An arginine on a loop of the target stands out at this site, with the nanobody's CDR1 and CDR3 both meeting it. The target is a DUF2116 family Zn-ribbon domain-containing protein from unclassified Bacteroidota, possibly just one domain of it.

Target sequence: MKERKCLECSEVIYGRSDKKFCSDQCRNTFNNRTNSISNTYIRKVNYIIRKNRKILEESLENSEKDAIRINRKKLIDKGFNFDYYTNIYKTQNNKYYYFSYEYGFTKIDDEYYTVVLRREYLNE

Starting nanobody: QVQLVESGGGLVQAEGSLRLSCLVSGDVKNLGMMGWYRQAPGKQREFVARIAVSGKTLYADSVRGRFTISKDNSKKTLYLQMGSLQPEDTAVYYCRLFDVENYWGQGTQVTVSS

Modelled complex:
Amino acid sequence: MKERKCLECSEVIYGRSDKKFCSDQCRNTFNNRTNSISNTYIRKVNYIIRKNRKILEESLENSEKDAIRINRKKLIDKGFNFDYYTNIYKTQNNKYYYFSYEYGFTKIDDEYYTVVLRREYLNE
Amino acid sequence: QVQLVESGGGLVQAEGSLRLSCLVSGDVKNLGMMGWYRQAPGKQREFVARIAVSGKTLYADSVRGRFTISKDNSKKTLYLQMGSLQPEDTAVYYCRLFDVENYWGQGTQVTVSS
């Protein structure tokens, strides 16, 4: 018969086959630690995406050009993270836009990106 | 779909005033970010003014202090109040609704005589 071990302290568990912790204390410690780690990562990711959103918003609001473009180096200097976004929008012309909430970007070339707003999110 | 129609253009003497309007029709609850552009004969279209989702405004240097952009979401209308007009302000004025799909009006002529 294989011994079952507590998920928190690794001591042998006795009793029901569905028991995962040797005590209420170990269960609470495990759950609190696990929940704290998950919440910290979720907040970290949210912070990255919110920062990206702010960078795109300011680029759009401060540009005098017809086409709202931003240099890749400027995005990097502001701390923009190209690996994180909330969703992708594909146009009928097969052009992909990467959104951090209501603001998005797409690559023009090796040096420049276009910044856009998705108006439909403002109707929600 | 969404349509933009400018109005309020016309002929005005130098130092005069005009108020342009841009009515947005279609399935639009929030005007979002909108702007005004202008194009004089033989020149490229140029930025005039923009109002952001937040209400923050931005003006081209050539119109700062003379023009005021505003919007009224309940009337679905963008405005450009133009004061101290000069012959150099003569152009076709276009409104724009910022979106991943571009929306432009057909333009309204503003002519400023000396």

Numbering runs sequentially along each chain, without an antibody scheme, which makes that target arginine R119. All structures and all shifts in binding described here come from computation, and no experiment has checked them. Each mutant carries one substitution in the nanobody and is compared with the template, the best design up to that point.

## K56N in CDR2

Q: K56 hydrogen-bonds to the target's N62. What does K56N do?

A: The mutant performs about like the template in silico and is not kept. N56 loses the bond and only grazes the target's E61, while the nanobody's E101 gains contact with the target's Q92. The lost bond may be dispensable, or offset by that gain.

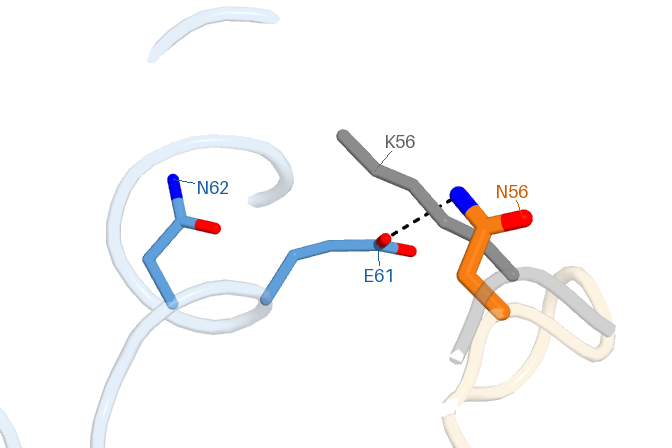
K56N near target E61 and N62, with the old side chain gray, the new one orange and target residues blue. The close-ups each come from a single predicted structure, whose polar contacts are dashed; the text counts only contacts that most of the models share.

## R50K in CDR2

Q: R50 hydrogen-bonds to the backbone of the target's S63. How does R50K compare?

A: This mutant is expected to be a stronger binder and becomes the template. K50 bonds to the target backbone at both L60 and S63 and lies against E61, although the nanobody's Y37 and E101 lose contacts. Lysine's compact charged tip probably fits among the backbone carbonyls better than arginine's broad one.

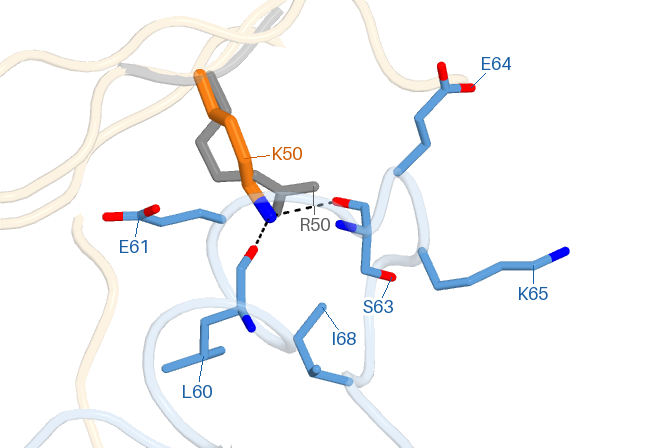
R50K with target L60, E61, S63, E64, K65 and I68.

## D99E in CDR3

Q: D99 rests against the target's R119 and hydrogen-bonds to its backbone. What follows from lengthening it with D99E?

A: Predicted binding hardly moves, so D99 stays. E99 keeps the backbone bond, forms a salt bridge with R119 and touches the target's R118, while the nanobody's D27 loses its bond to R119. An added charge pair need not bring a net gain.

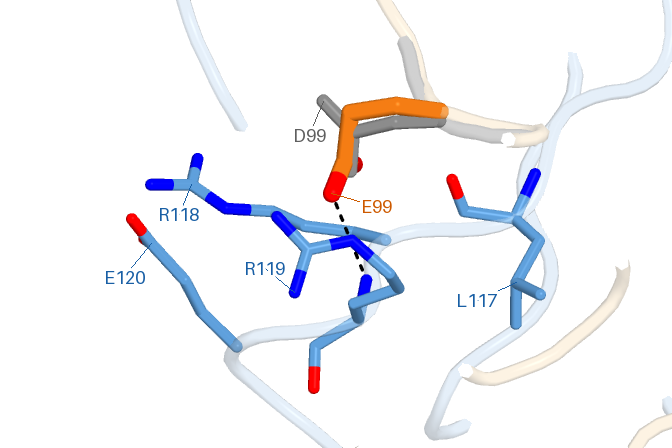
D99E with target L117, R118, R119 and E120.

## K50H in CDR2

Q: K50 bonds to the target backbone at L60 and S63 and contacts E61. How does K50H fare?

A: It underperforms by a wide margin in silico and is dropped. No reliable binding arrangement emerges. Histidine is shorter and mostly uncharged, so it probably cannot serve the backbone carbonyls as lysine or arginine does.

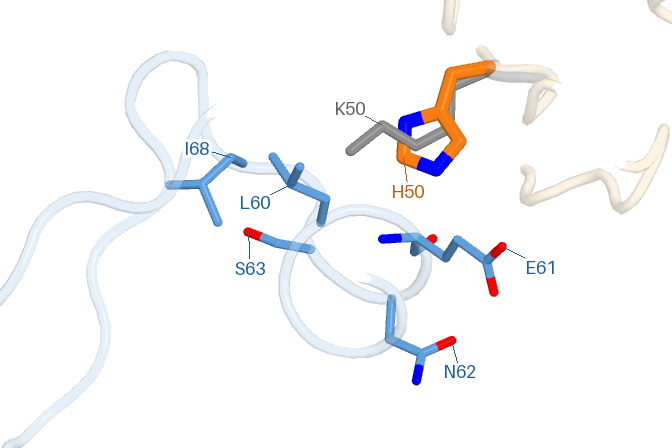
K50H laid onto the template's pose, with target L60, E61, N62, S63 and I68.

## S54T in CDR2

Q: S54 only brushes the target's E61. Does S54T make a difference?

A: The mutant is level with the template in silico, and serine remains. T54 hydrogen-bonds to E61, but such a bond may do little more than replace bonds to water.

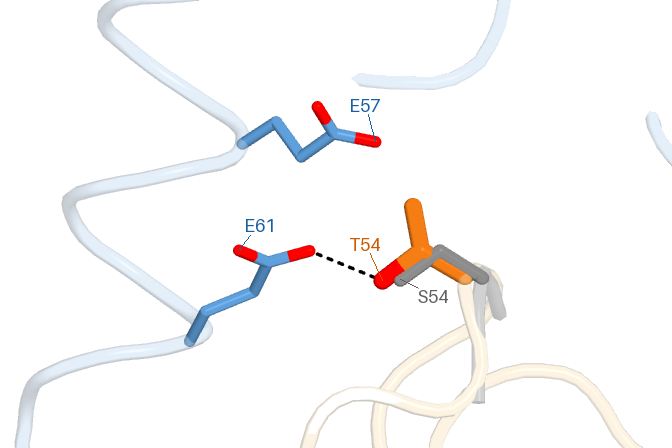
S54T with target E57 and E61.

## L97R in CDR3

Q: L97 sits against the target's R119. What happens with L97R?

A: A much weaker binder is expected, and the substitution is set aside. The complex cannot be modelled with confidence. Placing a longer, positive side chain beside R119 plausibly causes repulsion and spoils the fit that leucine provides.

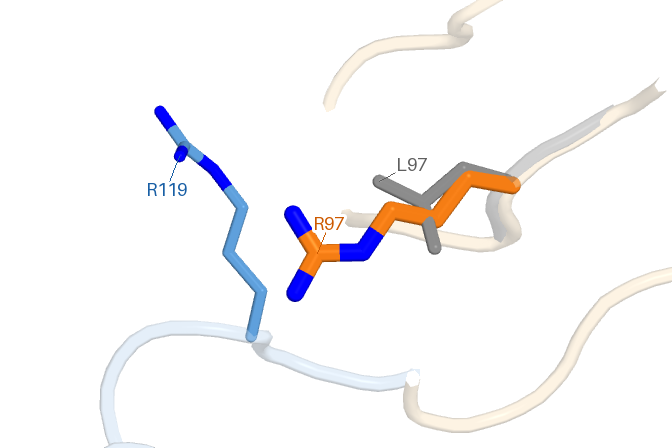
L97R with target R119.

## A52R in CDR2

Q: The small A52 touches the target's E61. What comes of A52R, which offers that acid a positive neighbour?

A: The mutant underperforms in silico, so alanine stays. R52 contacts E61 and hydrogen-bonds to its backbone and to N62, but forms no salt bridge. The nanobody's K50 and L58 lose their packing against those target residues, suggesting that arginine crowds its neighbours. New contacts in CDR3 do not make up for it.

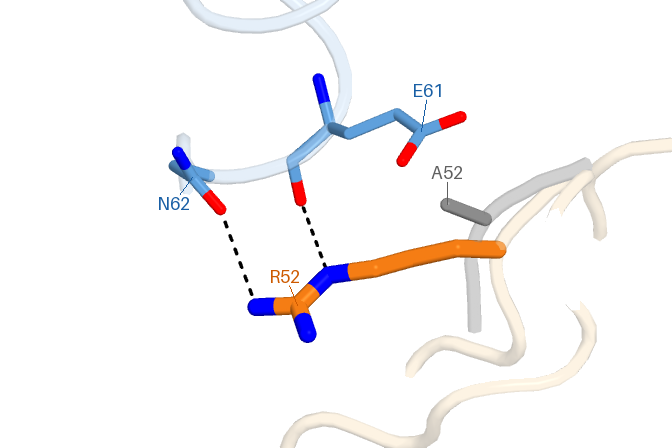
A52R with target E61 and N62.

## N30G in CDR1

Q: N30 leans on the target's L122. What is the effect of removing its side chain with N30G?

A: Expected binding is essentially unchanged, and the template stands. G30 gives up L122 and makes only glancing contact with the target's R119. The asparagine side chain appears to contribute little.

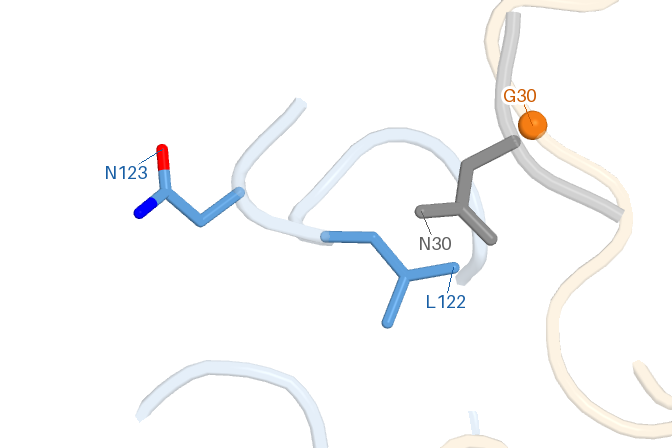
N30G with target L122 and N123.

## V53G in CDR2

Q: V53 nestles against the target's L117 and L122. How does the design respond to V53G?

A: This mutant is expected to be a weaker binder and is not carried forward. G53 has no lasting contact with the target, and gains at the nanobody's E101 do not compensate. Valine likely earns its place by shielding these leucines from water.

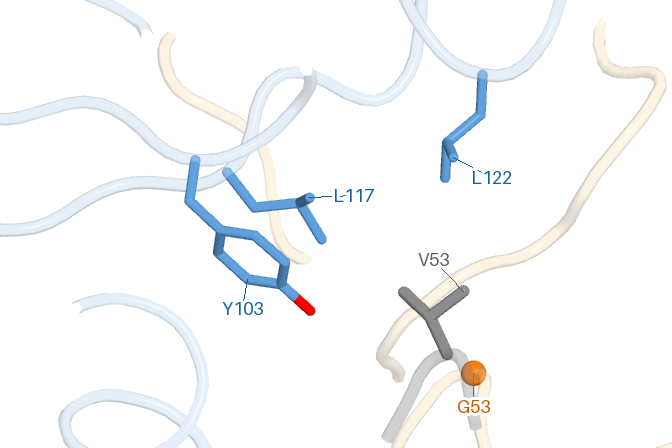
V53G with target Y103, L117 and L122.

## Y103E in CDR3

Q: The nanobody's Y103 makes only faint contact with the target's R119. What does an acid do here, in Y103E?

A: In silico it neither gains nor loses, and tyrosine is retained. E103 finds no stable partner on the target, while contacts elsewhere are both made and broken. The position seems too peripheral for its charge to pair with R119.

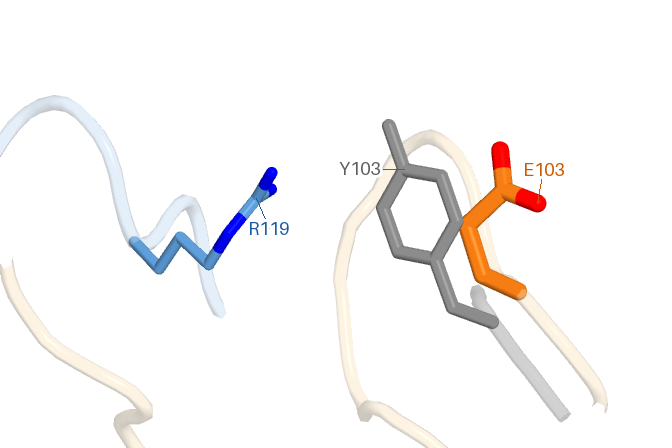
Nanobody Y103E with target R119.

## F98D in CDR3

Q: F98 lightly touches the target's L117 and R119. Where does F98D leave the design?

A: It outperforms the template in silico and replaces it. D98 itself merely skims L117. Elsewhere, the nanobody's E101 bonds to the target's Y89 and W104 meets the target's D66, while K50 loses its packing on E61. These contacts do not clearly explain the gain, though aspartate may favor a more suitable loop shape.

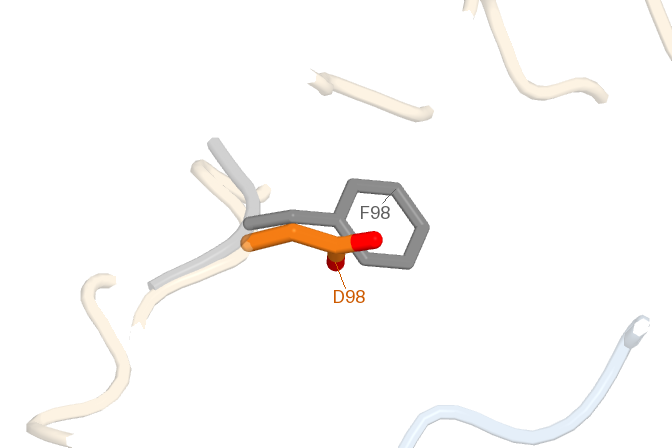
F98D, with no target residue close enough to be drawn.

## V100Y in CDR3

Q: V100 is tucked among the target's Y89, Y97, V116 and R118, and its backbone hydrogen-bonds to that of L117. What does V100Y bring?

A: The mutant is expected to be a far weaker binder, so valine stays. No dependable model of the complex is found. Tyrosine is probably too large for this pocket and may prevent the backbone pairing as well.

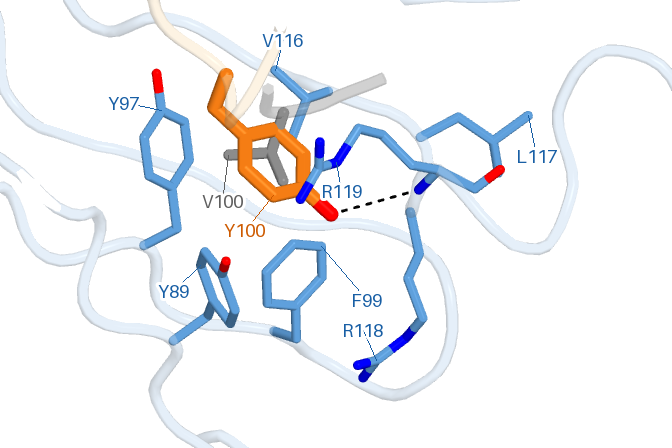
V100Y with target Y89, Y97, F99, V116, L117, R118 and R119.

## D99G in CDR3

Q: D99 still lies against the target's R119 and bonds to its backbone. What is the result of D99G?

A: A stronger binder is expected, and this mutant becomes the template. G99 only grazes the target's V116, L117 and R119. The nanobody's V53, K56 and L58 gain packing, while V2 and D27 lose contacts. Since glutamate's salt bridge brought no benefit either, an acid seems unnecessary here, and glycine's flexibility may let the nanobody seat itself better.

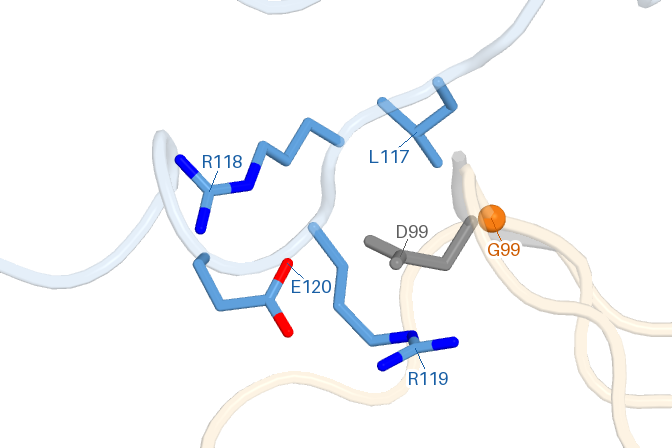
D99G with target L117, R118, R119 and E120.

## L97V in CDR3

Q: L97 continues to rest on the target's R119. How does L97V, which keeps the side chain nonpolar, compare?

A: It underperforms severely in silico and is discarded. V97 still touches R119, but the nanobody loses R45's salt bridge to the target's D66, L58's contact with S63 and D98's backbone bond to R119. With arginine also disfavored, leucine's particular shape likely helps position CDR3 and the surrounding interface.

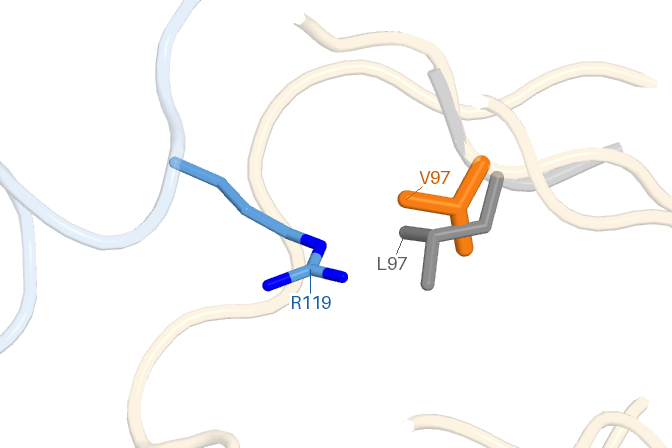
L97V with target R119.

## S54Y in CDR2

Q: In the current template, S54 hydrogen-bonds to the target's E61. What changes with the bulkier S54Y?

A: Predicted binding stays about the same, as does the template. Y54 reaches the target's E102 instead, touching it and hydrogen-bonding to it, while the nanobody's K56 forms a salt bridge with E61. There appears to be room for a ring, but no reward.

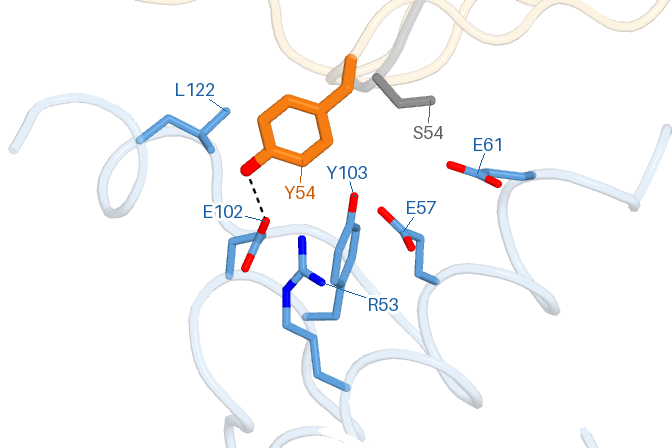
S54Y with target R53, E57, E61, E102, Y103 and L122.

## S54Q in CDR2

Q: Starting again from S54 and its bond to the target's E61, what does S54Q do?

A: The mutant matches the template in silico and is not adopted. Q54 holds no persistent target contact, and the nanobody's K56 again pairs with E61. Serine, threonine, tyrosine and glutamine all fare alike, suggesting a tolerant position at the rim.

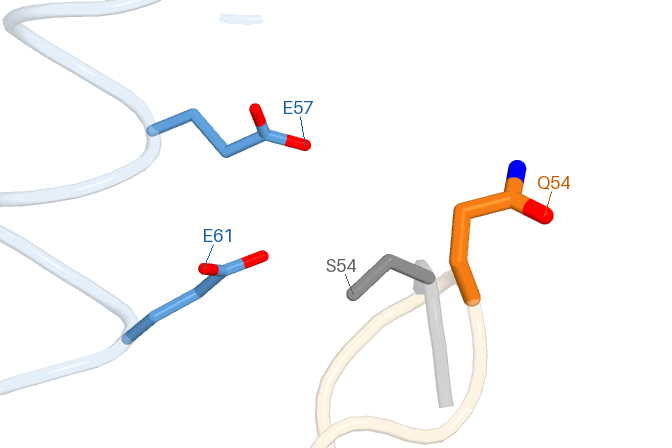
S54Q with target E57 and E61.

## What this target wants

The best design combines R50K, F98D and D99G. It is expected to be a much stronger binder than the starting nanobody, although its modelled interface is only moderately certain.

Final nanobody: QVQLVESGGGLVQAEGSLRLSCLVSGDVKNLGMMGWYRQAPGKQREFVAKIAVSGKTLYADSVRGRFTISKDNSKKTLYLQMGSLQPEDTAVYYCRLDGVENYWGQGTQVTVSS

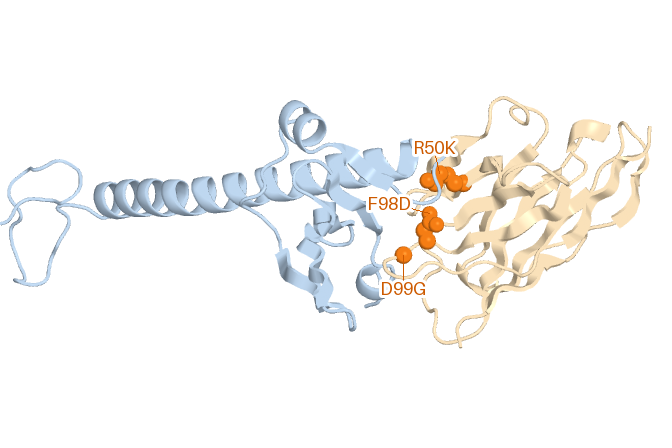
The final complex, with the target pale blue, the nanobody pale orange and the side chains that differ from the start as orange spheres.

In CDR3, the predictions favor leucine at 97 against the target's R119, and a compact nonpolar V100 against the target's Y97 and V116, pairing its backbone with L117. Between them, they favor aspartate at 98 and glycine at 99, possibly for loop shape.

In CDR2, they favor lysine at 50 to reach the target backbone at L60 and S63, a small residue at 52 beside E61, and a nonpolar side chain at 53 to cover L117 and L122. Framework contacts with the target's E64 and D66 complete the modelled interface but are not tested by substitution. Nanobody positions 30, 54, 56 and 103 tolerate the changes tried.

The predictions argue against bulk at 52 or 100, histidine at 50, glycine at 53, and arginine or valine at 97. On this target, they appear to reward a good fit more than an extra hydrogen bond or salt bridge.